The target was a TonB-like protein from Flavobacterium, possibly a single domain of it. Its binding site centred on an exposed β-strand, flanked by neighbouring strands, helices and loops bearing hydrophobic side chains and several lysines.

Target sequence: MKLISRINFKTIVFLALLCLSAKGFAQETENSAIEKQEASKLADVEIKPEFPGGMNGFYKFVGKTFNMPIEASKNKVQGKVYLQFIIEKDGSVNEVIILKDMGYGLGDEAARVLKLSPKWTPASINGKRVRVMYSLPIMIST

Starting minibinder, 65 residues: MKYKQDDLVKKYSPKGVSYIPFYFDGNKYYLEYILYKGIPIFFPPDESFDTIEELEKYLDLVLKV

Computed backbone of the complex, before any changes:
Amino acid sequence: MKLISRINFKTIVFLALLCLSAKGFAQETENSAIEKQEASKLADVEIKPEFPGGMNGFYKFVGKTFNMPIEASKNKVQGKVYLQFIIEKDGSVNEVIILKDMGYGLGDEAARVLKLSPKWTPASINGKRVRVMYSLPIMIST
Amino acid sequence: MKYKQDDLVKKYSPKGVSYIPFYFDGNKYYLEYILYKGIPIFFPPDESFDTIEELEKYLDLVLKV
Repeated sequence: MKLISRINFKTIVFLALLCLSAKGFAQETENSAIEKQEASKLADVEIKPEFPGGMNGFYKFVGKTFNMPIEASKNKVQGKVYLQFIIEKDGSVNEVIILKDMGYGLGDEAARVLKLSPKWTPASINGKRVRVMYSLPIMIST
Repeated sequence: MKYKQDDLVKKYSPKGVSYIPFYFDGNKYYLEYILYKGIPIFFPPDESFDTIEELEKYLDLVLKV
């Protein structure tokens, strides 16, 4: 009677400890994995965002699509328009912001061109597509 | 070179930048991305800077928004 009760009690306590340890371990492991995955996303980009045909393809697209504003041509402006935008998980360009304009309608025209962008290859971190920001200048020469 | 990276991160950490992995090839500086508020901001891979000060000016512009 006592020996059987001791075995059963030890078995019950052992199973309870295993359940508690498994739940605590799973929860801690899940939290640690989430934190490590976020750090990996921040530090270990597997696939960088890329325009079709790379930057050469981008410059060709801009050159083909950009309409030089009359006021910019009249004033013979030269310089850079700086833009920033989001590349979404599907590669679409969104949220175009003019960081630095030259006036003469150049910022608005550069933004219009970017809004017509074909889909980019989206960024990937740890095998998952992520939305990212992209910042670039567009060279203006009239 | 490692010293310059730590100084640059320290300068921009109040704006939410945590990583600025620039590369110096012996002649020019290159920067493919930064981590801004946990999100990468990417730059054209062929953009280069003659000095660290030019890179700082560009980062000042990018982070003004």

The binder's third strand paired with target Met133 and Ser135 through backbone hydrogen bonds, while its second helix lay against target Tyr82, Leu99 and Lys100. All structures and outcomes here were computed, and none was measured.

## Round 1

The binder received serine in place of Glu32, phenylalanine in place of Leu35, and methionine in place of both Leu61 and Val65, and ranked far worse than the start. No reliable complex emerged. Serine could not replace Glu32's salt bridge to target Lys48, one possible cause.

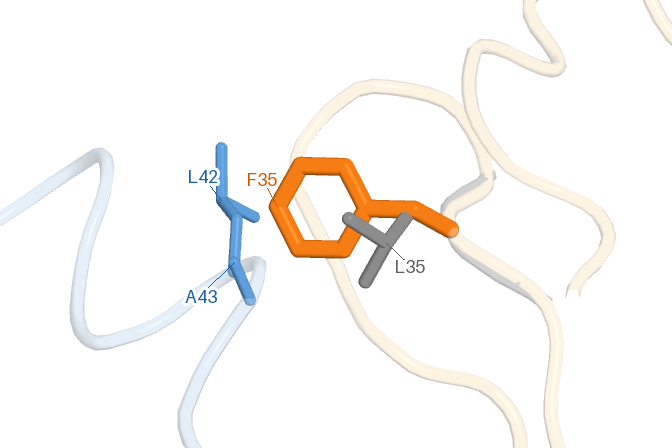
Phenylalanine in place of Leu35, overlaid near target Leu42 and Ala43, with old side chains gray, new ones orange and target residues blue. Here and below, any dashes link polar atoms that lie close in one sampled model; the discussion ignores those that don't recur across predictions.

## Round 2

Glutamine in place of Ile39, methionine in place of Ile41 and isoleucine in place of Phe42 were predicted to diminish binding sharply. The variant could not be placed confidently. Phe42 had nestled among target Val45, Lys48, Pro49, Val132 and Tyr134, a pocket that the smaller isoleucine may fill poorly.

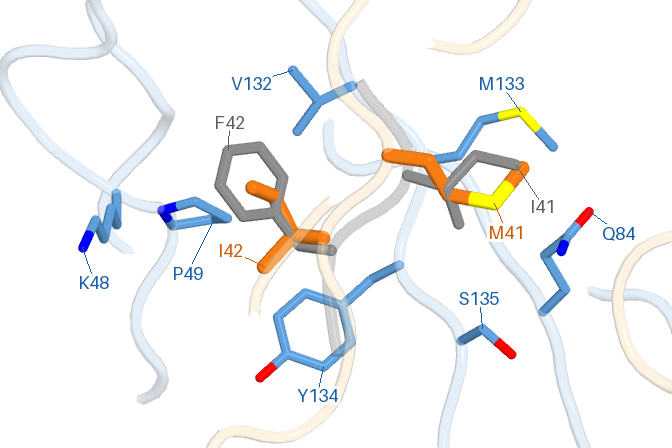
Isoleucine in place of Phe42 and methionine in place of Ile41, overlaid near target Pro49 and Met133.

## Round 3

Glutamate in place of Pro40, tyrosine in place of Phe42, methionine in place of Phe43 and histidine in place of Tyr58 made a much poorer predicted binder. Its placement was uncertain. The original residues had touched target Val132, Tyr134, Ser135 and Tyr82, so several central contacts were probably disturbed together.

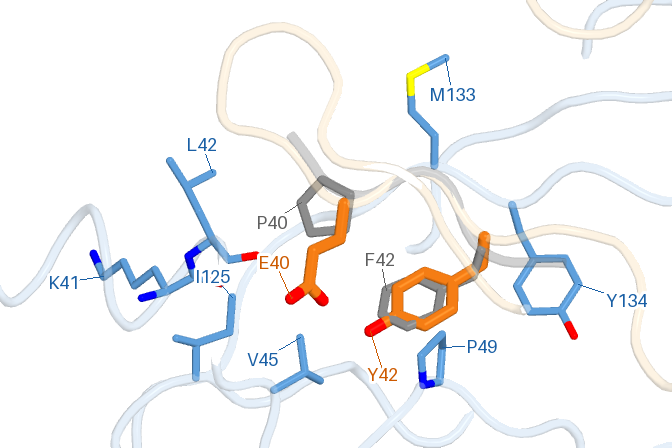
Tyrosine in place of Phe42 and glutamate in place of Pro40, overlaid near target Leu42 and Pro49.

## Round 4

With phenylalanine in place of Tyr36, leucine in place of Ile41, tyrosine in place of Phe42 and asparagine in place of Leu61, the design ranked far worse. No dependable arrangement was found. Burying a hydroxyl in Phe42's pocket, or putting an amide where Leu61 met target Tyr82 and Leu99, may have been costly.

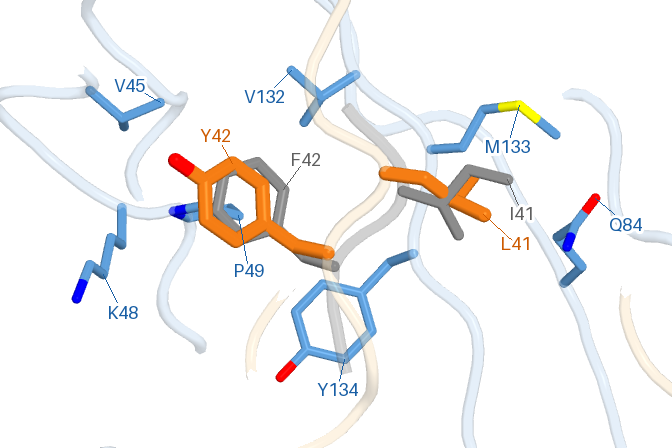
Tyrosine in place of Phe42 and leucine in place of Ile41, overlaid near target Val45 and Met133.

## Round 5

Histidine in place of Tyr33 and tyrosine in place of Phe43 were predicted to be very harmful. Tyr33 had only grazed target Leu42 and Ala43, while Phe43 rested on target Ser135. The added hydroxyl might have fitted badly, but no trustworthy complex was available to check.

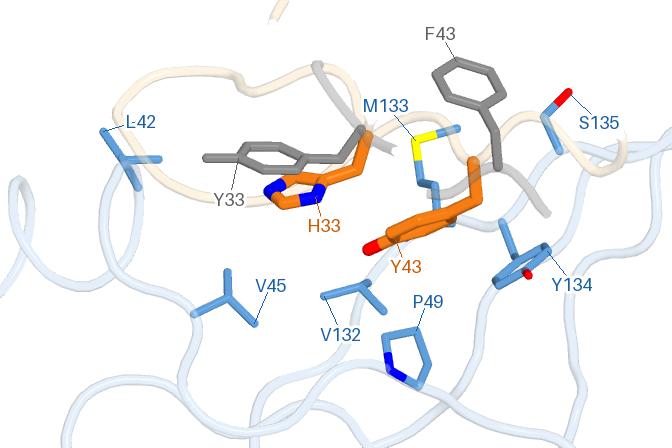
Tyrosine in place of Phe43 and histidine in place of Tyr33, overlaid near target Leu42 and Ser135.

## Round 6

Valine in place of Leu35 and isoleucine in place of Pro40 ranked better, replacing the start as the running best. Val35 still touched target Leu42. Ile40 lost proline's contact with target Val132 but kept the backbone bond to Met133, against which binder Ile39 now settled. Both new residues are β-branched and favor strands, which may have steadied the sheet.

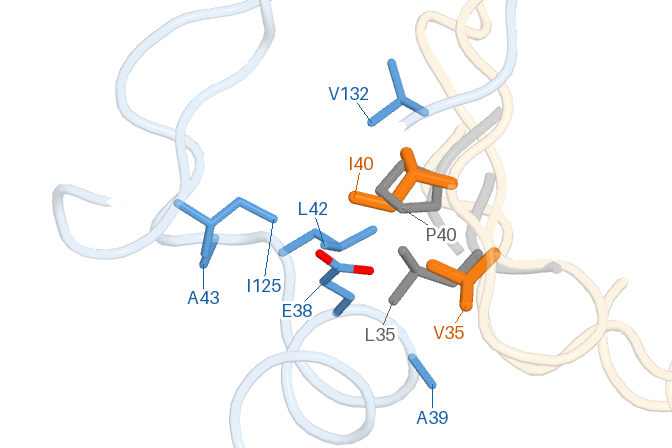
Isoleucine in place of Pro40 and valine in place of Leu35, near target Leu42 and Val132.

## Round 7

Methionine in place of Ile39 and isoleucine in place of Leu61 were predicted to boost binding and were carried forward. The longer methionine reached beyond target Met133 to Arg131 and Val132, a plausible gain. Ile61 kept target Tyr82 and Lys100 but left Leu99 to binder Lys64. The binder shifted, and its Tyr33 lost packing against target Leu42.

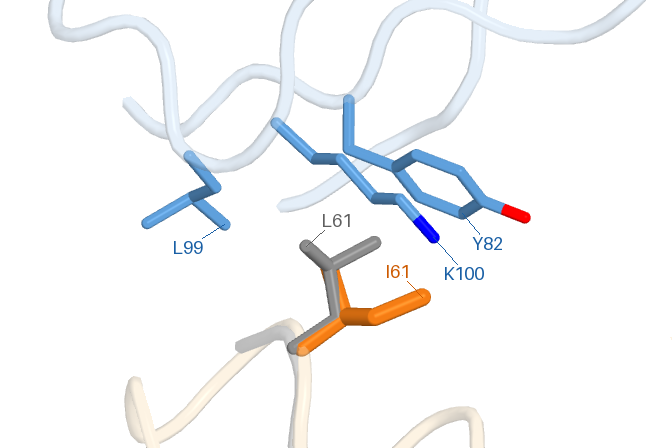
Isoleucine in place of Leu61, near target Tyr82, Leu99 and Lys100.

## Round 8

Glutamate in place of Tyr19, isoleucine in place of Pro21 and tyrosine in place of Glu47 gave a better predicted binder, the new running best. Tyr47 retained contact with target Pro137 and added a hydrogen bond to Lys80. As the binder moved, its Asp46 met target Met55 and its Tyr58 gained hydrogen bonds to target Ser135, though its Met39 left target Arg131. Glu19 merely brushed target Lys41 and Ile21 made no lasting contact, so any benefit from them was probably indirect.

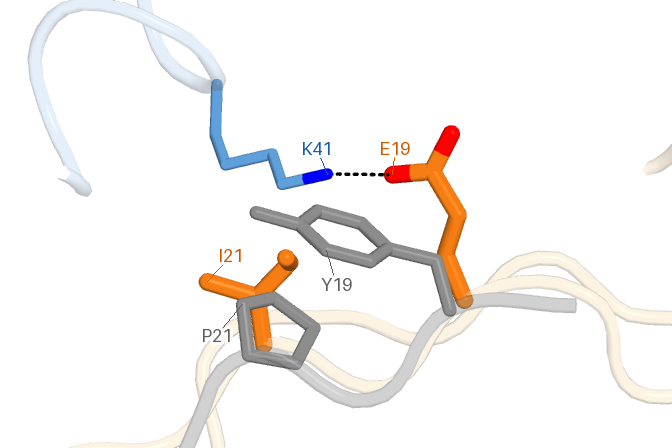
Glutamate in place of Tyr19 and isoleucine in place of Pro21, with target Lys41.

## Round 9

The design ranked worse with leucine in place of Ile21, glutamate in place of Tyr47, and phenylalanine in place of both Tyr58 and Ile61. Lacking a hydroxyl, Phe58 lost the hydrogen bonds to target Ser135 and Leu136. Glu47 bonded to target Tyr82 instead of Lys80, and binder Asp46 left target Met55. These losses apparently outweighed Phe61's added contact with target Leu99.

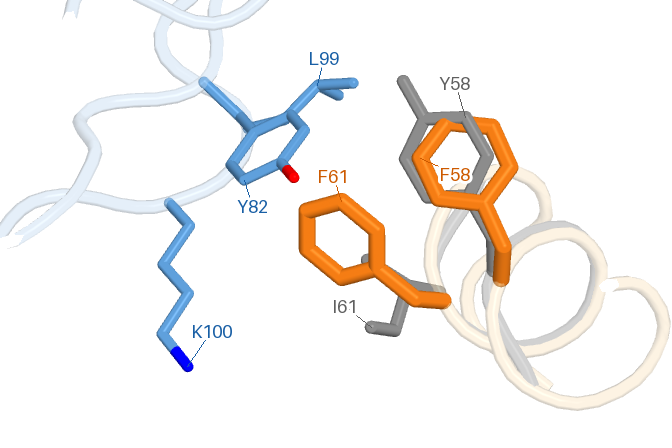
Phenylalanine in place of both Ile61 and Tyr58, near target Tyr82, Leu99 and Lys100.

## Round 10

Glutamine in place of Asn27, valine in place of Ile41 and alanine in place of Lys64 ranked far worse. The binding geometry was unresolved. Of the original residues, only Ile41 had made firm contact, with target Met133, and the contacts do not explain so large a drop.

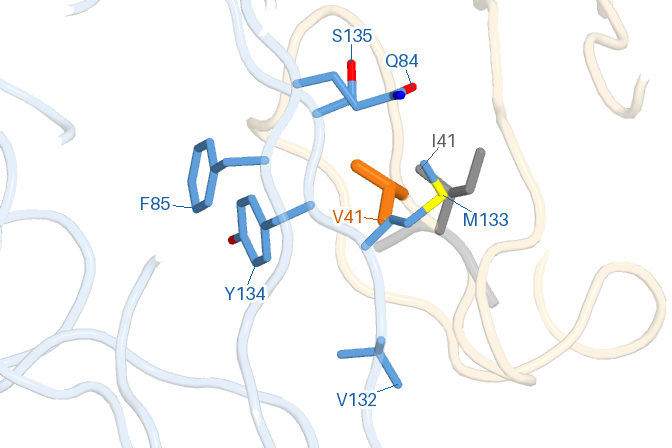
Valine in place of Ile41, overlaid near target Gln84 and Met133.

## Round 11

Valine in place of Ile41, now with alanine in place of Glu56, was predicted to be strongly harmful. Again no convincing complex formed. Glu56 had made no steady contact, casting suspicion on the shorter side chain against target Met133, but neither this round nor the previous one isolated that change.

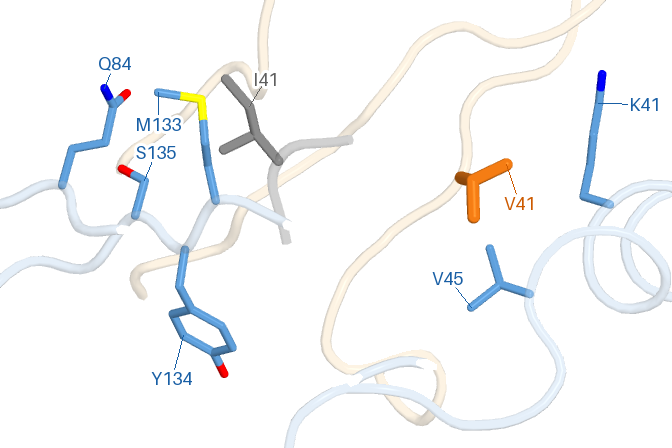
Valine in place of Ile41, overlaid near target Met133 and Tyr134.

## Round 12

Lysine in place of Phe24, aspartate in place of Glu32 and isoleucine in place of Tyr47 were predicted to be harmless, ranking about level with the running best, which stayed. Asp32 preserved the salt bridge to target Lys48, and Ile47 still covered target Pro137. The hydrogen bonds from binder positions 47 and 58 disappeared, perhaps offset by Tyr58's new packing against Pro137.

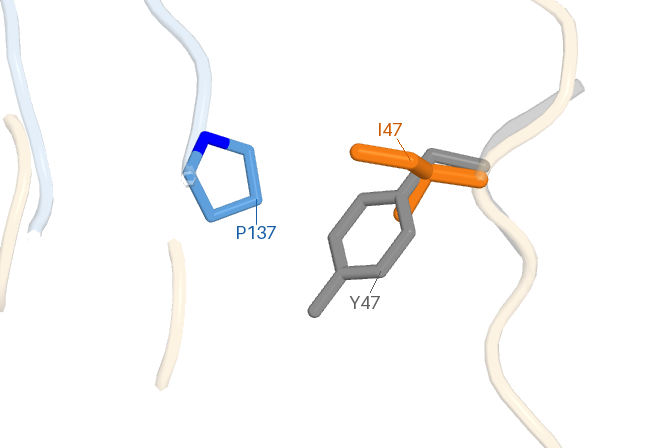
Isoleucine in place of Tyr47, beside target Pro137.

## Round 13

A far poorer predicted binder came from alanine in place of Ser13 and aspartate in place of Glu32. It had no reliable placement, which the contacts do not explain: Ser13 had no steady target partner, and aspartate had reached target Lys48 in round 12.

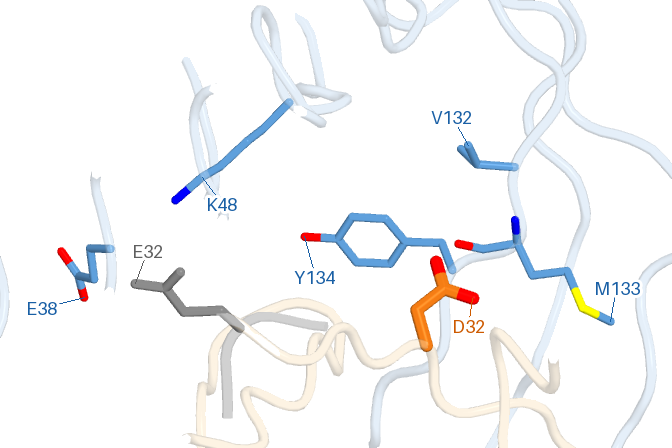
Aspartate in place of Glu32, overlaid near target Lys48.

## Round 14

Glutamate in place of Asp25, tyrosine in place of Lys28 and alanine in place of Asp46 were predicted to diminish binding greatly. The complex became uncertain. Of these loop residues only Asp46 had engaged the target, touching Met55 and hydrogen-bonding to Tyr59, so losing its carboxylate is a plausible cause.

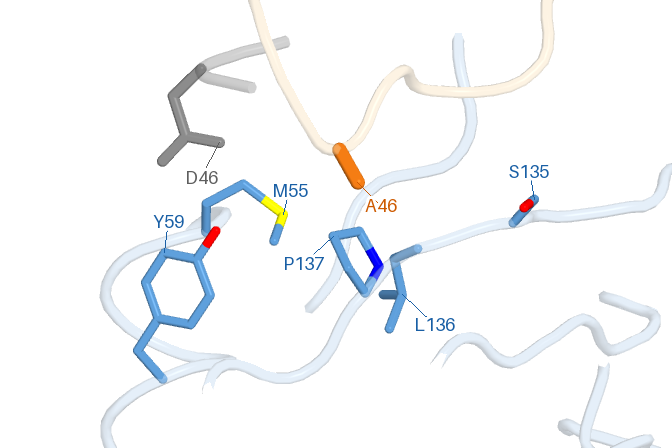
Alanine in place of Asp46, overlaid near target Met55 and Tyr59.

## Round 15

Serine in place of both Tyr33 and Lys64, valine in place of Ile41 and glutamine in place of Val65 were predicted to be helpful and were kept. Position 33 moved from target Val45 to Leu42, Gln65 gained contact with target Leu99, and binder Glu19 formed hydrogen bonds to target Ser40 and the Lys41 backbone. Removing the bulky tyrosine may have allowed this repositioning. Val41 still lay against target Met133, so valine's acceptability evidently depended on the accompanying changes.

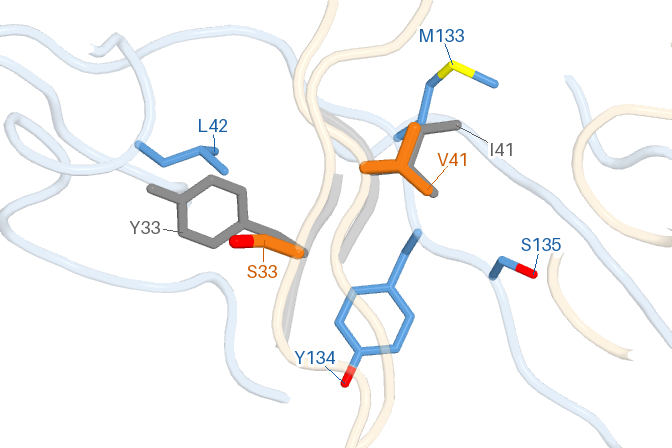
Valine in place of Ile41 and serine in place of Tyr33, near target Leu42 and Met133.

## Round 16

Methionine in place of Glu19 and leucine in place of Phe24 ranked far worse than the running best. Met19 touched target Ala39 and Leu42 but lost glutamate's hydrogen bonds to Ser40 and the backbone of Lys41 and Leu42. The binder shifted, shedding packing at its Glu32, Ser33 and Val35. Position 24 made no steady contact either way, suggesting that Glu19 had anchored this edge.

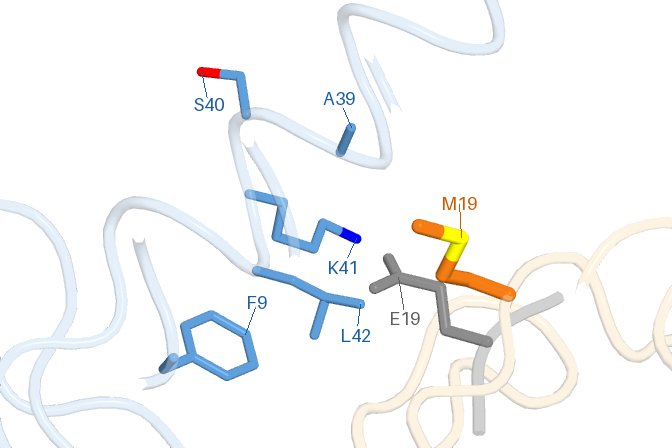
Methionine in place of Glu19, near target Ala39, Ser40, Lys41 and Leu42.

## What the predictions favor

The best design came from round 15 and also carried the changes of rounds 6, 7 and 8. It ranked far better than the start, with a confidently predicted interface.

Final sequence: MKYKQDDLVKKYSPKGVSEIIFYFDGNKYYLESIVYKGMIVFFPPDYSFDTIEELEKYLDIVLSQ

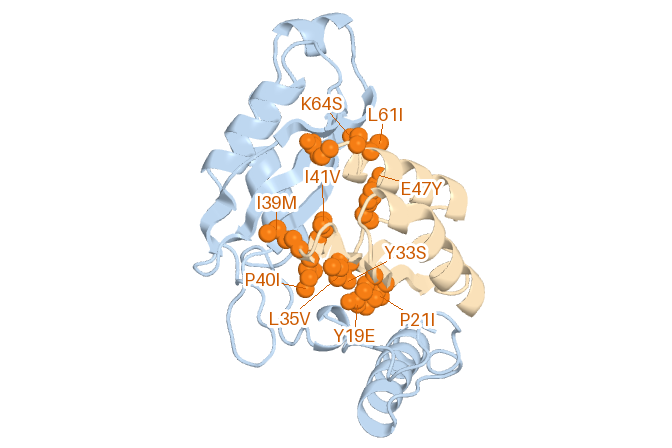
The final complex, with the target pale blue, the binder pale orange and side chains changed from the start as orange spheres.

The predictions favor a binder strand paired with target Met133 and Ser135, with hydrophobic side chains at binder positions 39 to 41, phenylalanines at 42 and 43, and prolines at 44 and 45 against target Met55. Aliphatic residues at binder positions 35 and 61 suit the patches around target Leu42 and Tyr82.

Around this core they favor polar anchors: Glu19 for target Ser40 and the adjoining backbone, an acid at 32 for target Lys48, and Asp46 for target Tyr59. Tyrosines suit binder positions 47 and 58, though their hydrogen bonds appeared dispensable in one variant. The predictions argue against replacing either central phenylalanine or removing the acidic anchors, with the caution that every change was judged alongside others.